Q: The target is a DUF1844 domain-containing protein: MTDETSNGPANGFDDTQLDDTQLDDTQLDDTQLDEARAELDAARRRLAEVPVEVMVTNHVMGLYELAAIHLGAMPPDLRQAALAIDAVGCLVEGLGERLGPDAATLGEALQSIRLAFVQIKAAHAG

The starting binder is a nanobody, numbered sequentially along its chain: QVQLQESGGGLVQAGGSLRLSCAASGNNIGFTRVGWYRQAPGKEREFVAAINLLGRTEYADSVKGRFTISRDNAKNTVYLQMNSLKPEDTAVYYCASGLGTYWGQGTQVTVSS

Modelled complex:
Amino acid sequence: MTDETSNGPANGFDDTQLDDTQLDDTQLDDTQLDEARAELDAARRRLAEVPVEVMVTNHVMGLYELAAIHLGAMPPDLRQAALAIDAVGCLVEGLGERLGPDAATLGEALQSIRLAFVQIKAAHAG
Amino acid sequence: QVQLQESGGGLVQAGGSLRLSCAASGNNIGFTRVGWYRQAPGKEREFVAAINLLGRTEYADSVKGRFTISRDNAKNTVYLQMNSLKPEDTAVYYCASGLGTYWGQGTQVTVSS
């Protein structure tokens, strides 16, 4: 870290301190390693606090967006779109109401992109 | 193919509000995750806010608490409500979808002090 900005998103050494600033590569590496472990632990805790259905529906939306990208390409990439649509279908139909309150919306989205796939495939079947 | 049109920009005094709209037309399959970006003169285009089909939102730190993104799926339109505007918000605002595949032409927002 860092400090970093940008929208986003920043460190520090003090080589004058006898205890912690007698730098050698081992001490710097150990400090960096401890900071990375703390960041990973914090990330793990944040993920564990999110209900799994929220994470699952986020991934379903990512696959849906991927399908839409390939289906909307010029020319459409029907093979890649079909795989992504089928992946969404497996998750939405296989999990059903286990997807939580967004299940109905995801089902409607799946029906819509399946219909669009059929229409675009027919338009390119010539 | 999705075609995007922004509207709602204009001149407003600091502390004021504007509401931008991004309307989609054509085949709107790619109008699933929609983001707003802005570009001020002499600066790089930067992310402002995004919303996906489920209504889940993301905001840049610089606008959290002041801007609200929302969508109306029946109208294929995404809105950006901008409150407590600052001169630093002056920019051309663009909507985008399809992970940057489709962009609108932009609408100017000017915030005077």

A: Every effect reported here, like every structure, rests on a computer prediction rather than a measurement.

Q: Would the nanobody bind better or worse with N28→D + G100→N + T101→L?

A: Far worse, by prediction. None of these positions, one in CDR1 and two in CDR3, has a steady target contact beforehand. The variant cannot be placed reliably on the target, so contacts don't explain the drop, and no single replacement can be blamed. The starting design remains the current lead.

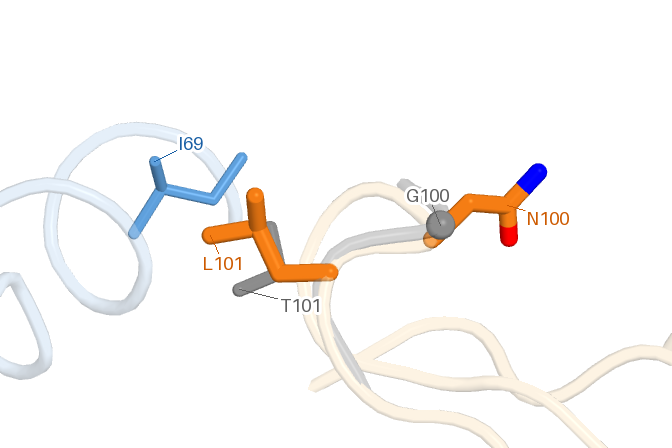
T101→L + G100→N laid onto the earlier pose near target I69, with old side chains gray, new ones orange and target residues blue. These views use one predicted model apiece and draw its polar contacts as dashes; the description keeps to bonds found in a majority of the models.

Q: Is it fair to say that T101→Q outperforms the current lead?

A: Yes, it is predicted to bind better. Where threonine makes no lasting contact, glutamine in CDR3 rests against target I69 and hydrogen-bonds to the backbone of target I69 and G72. Its longer side chain probably brings an amide within reach of the helix end. This becomes the current lead.

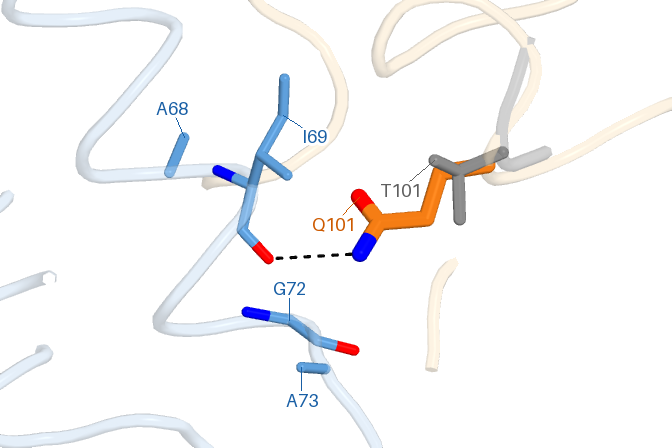
T101→Q beside target A68, I69, G72 and A73.

Q: Which way does affinity move with I29→V?

A: Predicted affinity stays about level. In CDR1, isoleucine touches target S112, I113 and A116, while valine, one carbon smaller, touches A68 and I113. This largely nonpolar patch seems to accept either branched side chain. The current lead keeps I29.

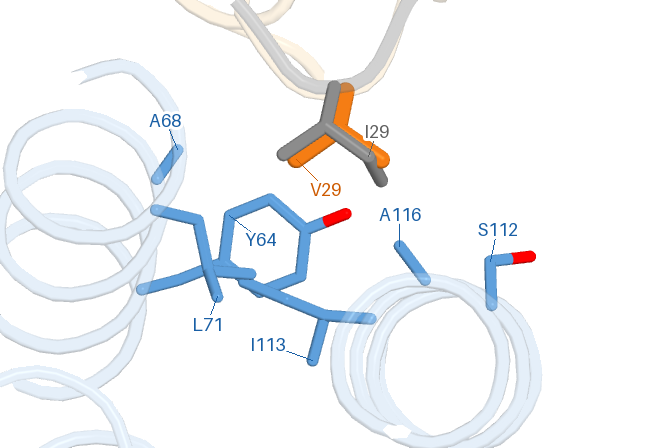
I29→V among target A68, S112, I113 and A116.

Q: If we make T32→A, do we lose affinity?

A: No, we gain it in the prediction. This CDR1 residue gives up a hydrogen bond to target E65 but stays against target Y64, and binder I29 now reaches target L71. The smaller side chain may let the loop settle more snugly, outweighing the lost bond. A32 joins Q101 in the current lead.

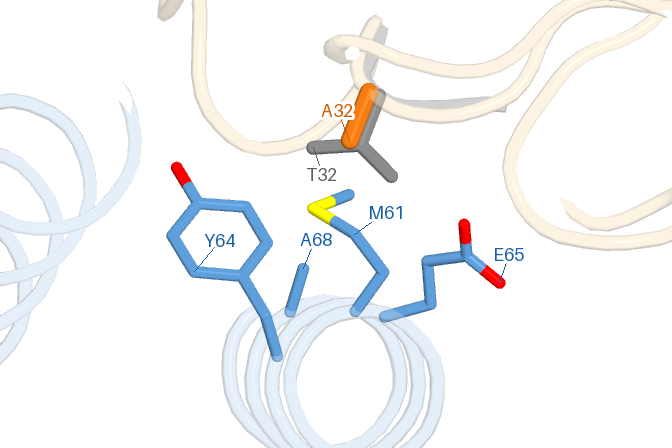
T32→A with target M61, Y64, E65 and A68.

Q: On this new background, would I29→V bind better or worse?

A: Neither; modelled binding is about the same. Valine retains target Y64, A68 and I113, loses L71 and A116, and adds S112. Holding the shared part of the patch appears sufficient. The current lead is unchanged.

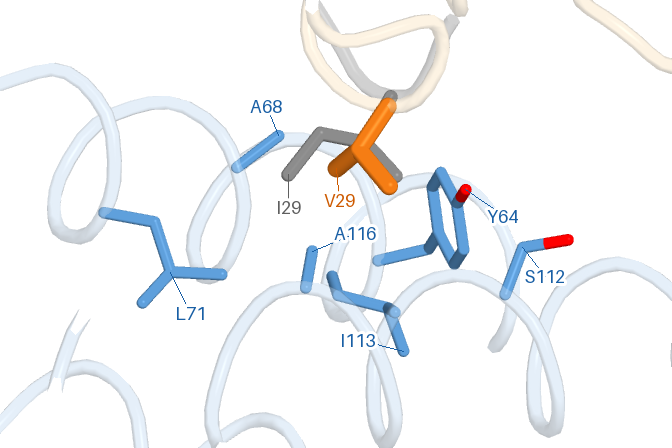
I29→V with target Y64, A68, L71, S112, I113 and A116.

Q: Does A32→L + L54→K + R56→K outperform the current lead?

A: No, it is predicted to fall far short, with no dependable binding pose. In the current lead, A32 touches target Y64, and CDR2's L54 nestles among target T57, M61, D102, T105 and L106. Binder R56 hydrogen-bonds to target T57, N58 and the V54 backbone, and forms a salt bridge with D102. Crowding at 32, burying a charge at 54 or losing arginine's hydrogen bonds could each hurt, but their effects can't be separated. None is kept.

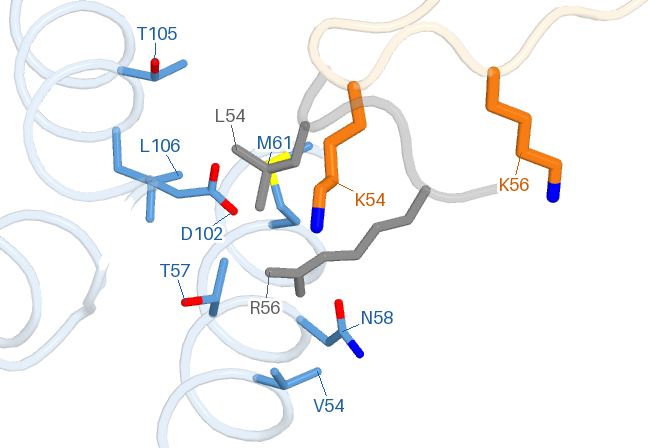
L54→K + R56→K with target V54, T57, N58, M61, D102, T105 and L106.

Q: Where does R33→F take affinity?

A: Downward, in the prediction. Both side chains at this CDR1 position lie against target E65, so the contacts alone don't explain it. A nonpolar ring is plausibly a poorer neighbour for a carboxylate than positively charged arginine. R33 stays.

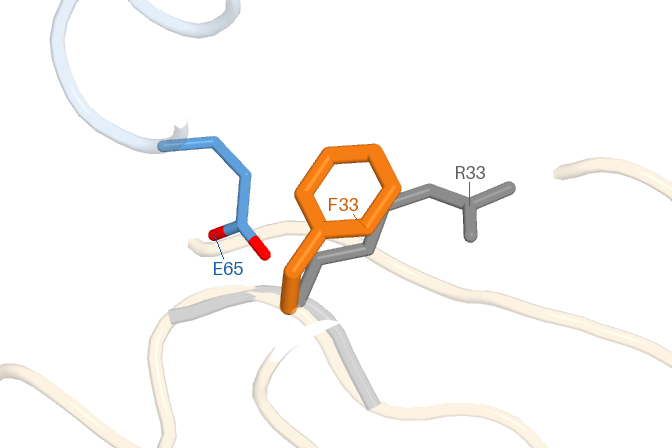
R33→F next to target E65.

Q: Do we lose affinity with R33→H?

A: No, computed affinity holds about steady. Histidine also lies against target E65, although binder L99 and Q101 stop packing against target I69. Since histidine is tolerated and phenylalanine less so, polarity may matter more here than a full positive charge. The current lead retains arginine.

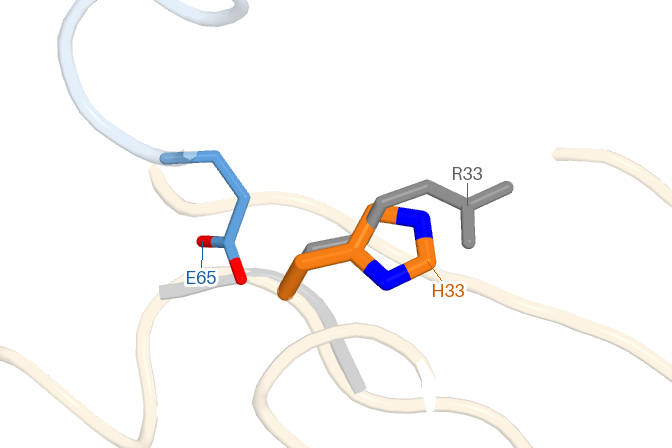
R33→H next to target E65.

Q: Would R56→E bind better or worse?

A: Far worse, according to the prediction, and no reliable pose emerges. Arginine donates hydrogen bonds to target T57, N58 and the V54 backbone while pairing with D102. Glutamate cannot donate those bonds and would probably repel the aspartate. R56 stays.

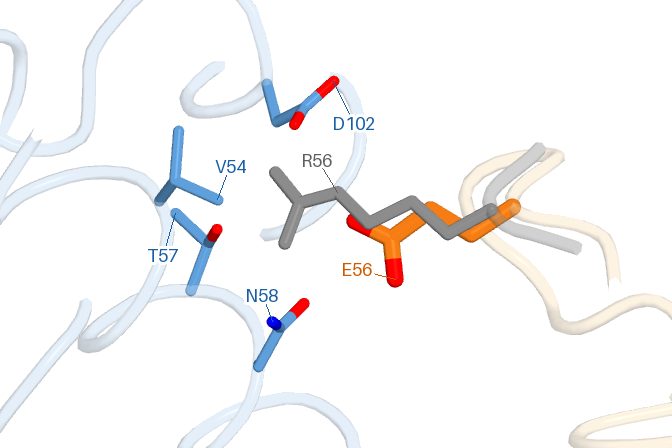
R56→E with target V54, T57, N58 and D102.

Q: Is N52→F an improvement on the current lead?

A: No, it is expected to bind far more weakly. This CDR2 asparagine only grazes target M61 and E65, yet with phenylalanine the complex has no trustworthy arrangement. Such light contacts don't account for the loss, though a bulky ring might crowd the interface or distort the loop. N52 is retained.

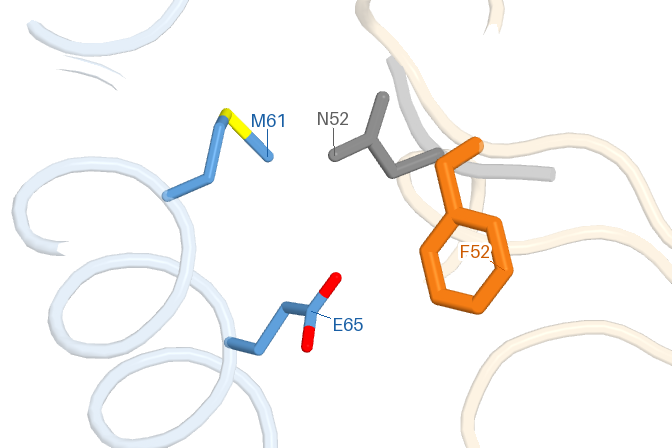
N52→F near target M61 and E65.

Q: Which direction does affinity move with Q101→T?

A: Predicted affinity goes down. Glutamine hydrogen-bonds to the backbone of target I69 and leans on I69 and G72, whereas the restored threonine finds no consistent partner. Glutamine's reach evidently still matters with binder A32 present, and Q101 stays.

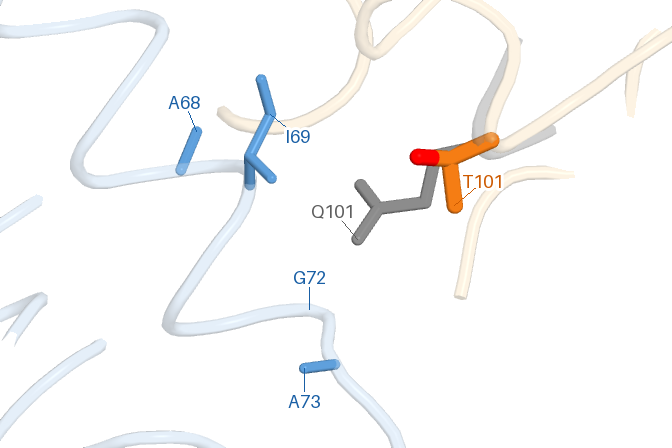
Q101→T beside target A68, I69, G72 and A73.

Q: If we make F31→L, does affinity suffer?

A: No, it is roughly preserved in the prediction. Neither side chain at this CDR1 position steadily engages the target, which may explain the tolerance. Neighbouring binder A32 picks up a contact with target E65, without clear benefit. The current lead keeps F31.

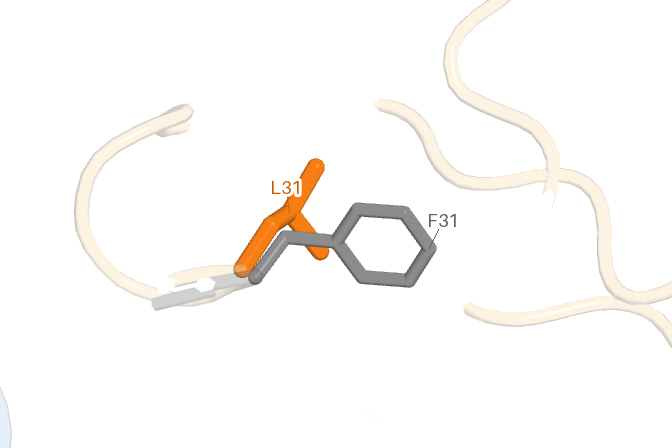
F31→L, with no target residue close enough to be drawn.

Q: Would I29→V + G98→L + L99→R bind better or worse?

A: Better, by prediction. In CDR3, G98 only brushes target I69, while leucine fits against both A68 and I69. Position 99 trades its contact with target I69 for a salt bridge to E65. Binder V29 keeps target Y64, A68 and I113 but loses L71 and A116, and binder N52 settles against target M61.

CDR3 thus covers the nonpolar patch and pairs with the nearby acid. Since I29→V alone is neutral, the CDR3 pair is the likelier source of the gain, though neither replacement is tested separately. All three enter the current lead.

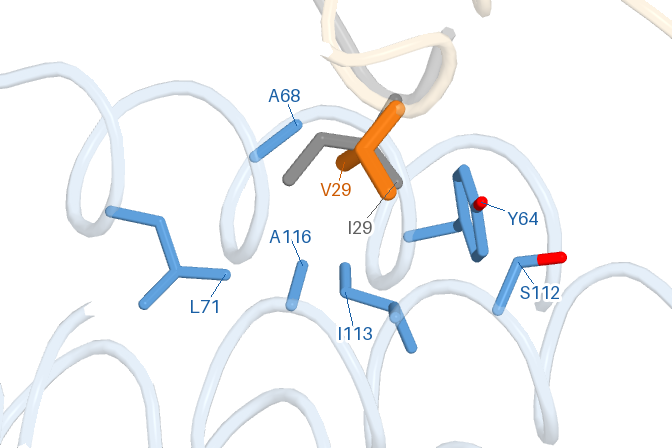
I29→V amid target Y64, A68, L71, I113 and A116.

Q: Does N27→D outperform the current lead?

A: No, predicted performance is on par. This CDR1 asparagine just skims target A116 and I120, and aspartate makes no persistent contact. The position seems peripheral enough to tolerate a charge. N27 stays.

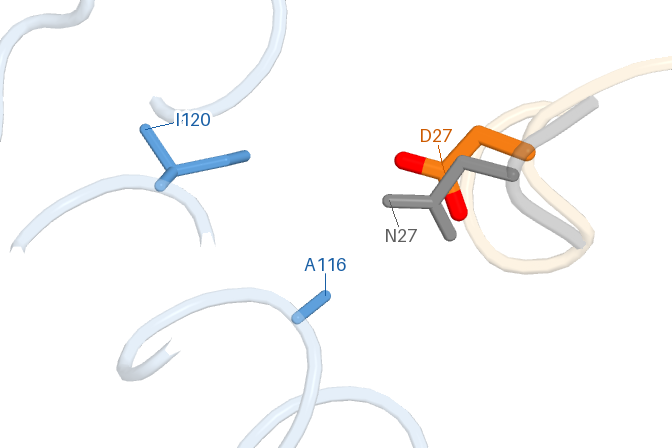
N27→D near target A116 and I120.

Q: Which way does L54→F move affinity?

A: Sharply downward, as modelled. Leucine fits among target T57, M61, D102, T105 and L106. Phenylalanine loses T57 and D102 and reaches Y64 and A109 instead. Its neighbours rearrange too: binder N52 and L53 leave target M61, L53 meets target Y64, and binder R56 moves against M61. The ring appears too bulky for leucine's niche, unsettling CDR2. L54 is kept.

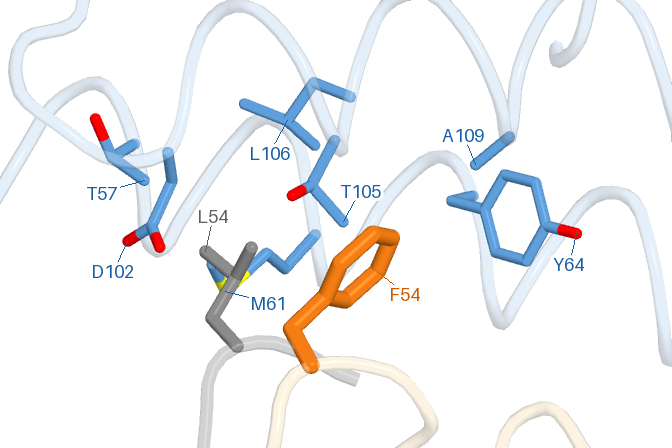
L54→F among target T57, M61, Y64, D102, T105, L106 and A109.

Q: Do we lose affinity with V29→S + R33→H + L98→K?

A: Yes, computed affinity falls steeply. Binder S29 keeps target I113 and makes a backbone hydrogen bond to target Y64, but loses valine's packing against Y64 and A68. Binder H33 still touches target E65, and K98 stays on target A68 and I69, adding a hydrogen bond to the A68 backbone. Binder Y102 gains a bond to the target's G72 backbone, while binder N52, L54 and Q101 lose packing with target M61, T57 and G72, respectively.

R33→H alone is neutral on an earlier lead, so polar groups on nonpolar surfaces at 29 and 98 are the likelier problem, though neither is isolated. The current lead stands.

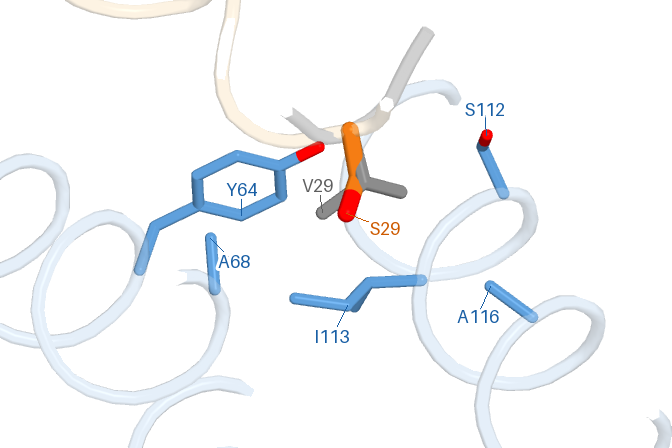
V29→S with target Y64, A68, S112, I113 and A116.

Q: Would A32→L + R56→K + Q101→E bind better or worse?

A: Far worse in the prediction, and the nanobody shifts on the target. Binder L32 leaves target Y64 and scarcely reaches E65 and A68. K56 preserves the salt bridge to target D102 but not the hydrogen bonds to T57 and N58, and binder E101 loses glutamine's hold on target I69 and G72.

In the shifted pose, binder N27 bonds to the target's A68 backbone and F31 meets target S112 and I113, while V29 leaves target A68 and I113 and R33 leaves target E65. Any of the replacements could contribute, and none is adopted.

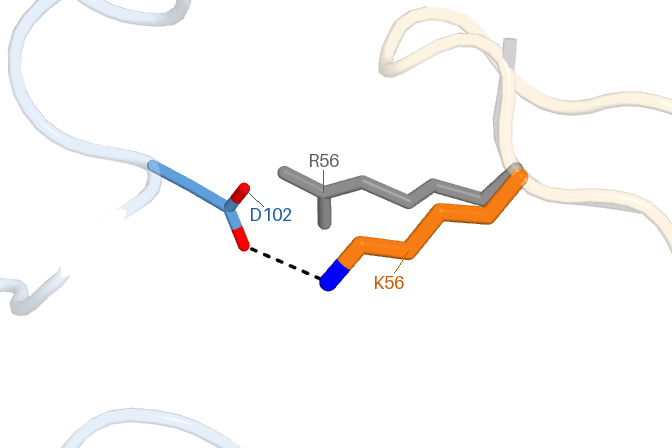
R56→K near target D102, with the old binder laid onto the new pose.

Q: Which design comes out best overall?

A: The one carrying I29→V + T32→A + G98→L + L99→R + T101→Q. It is predicted to bind far better than the start, with a confidently modelled interface.

Its sequence is: QVQLQESGGGLVQAGGSLRLSCAASGNNVGFARVGWYRQAPGKEREFVAAINLLGRTEYADSVKGRFTISRDNAKNTVYLQMNSLKPEDTAVYYCASLRGQYWGQGTQVTVSS

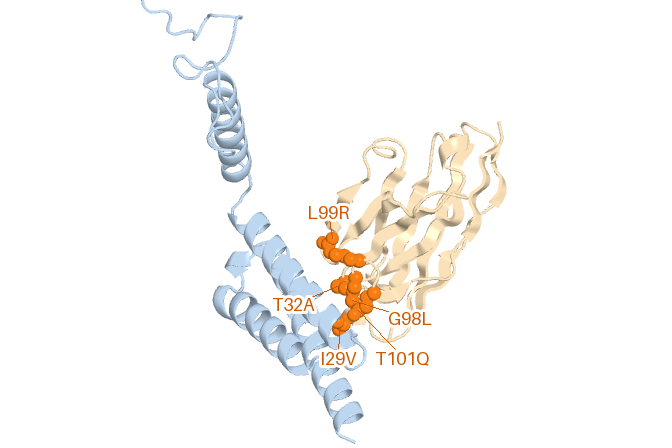
The final complex, with the target pale blue, the binder pale orange and side chains that differ from the start as orange spheres.

Q: What does this target want from a binder?

A: The predictions favor modestly sized nonpolar side chains against its helices, with arginines meeting its acids. In CDR2, that means leucine at 54 against target M61 and L106, arginine at 56 linking target T57, N58 and D102, and N52 and L53 resting on target M61.

In CDR1, they favor valine or isoleucine at 29 against target A68 and I113, alanine at 32 on target Y64, and arginine or histidine at 33 beside target E65. In CDR3, they favor leucine at 98 over target A68 and I69 together with arginine at 99 pairing with E65, plus glutamine at 101 reaching the backbone of target I69.

They disfavor phenylalanine at binder positions 33, 52 and 54, a negative charge at 56, and the shorter threonine at 101. Less certainly, because the evidence comes from combined replacements, they argue against serine at 29, leucine at 32, glutamate at 101, and lysine at 54, 56 or 98.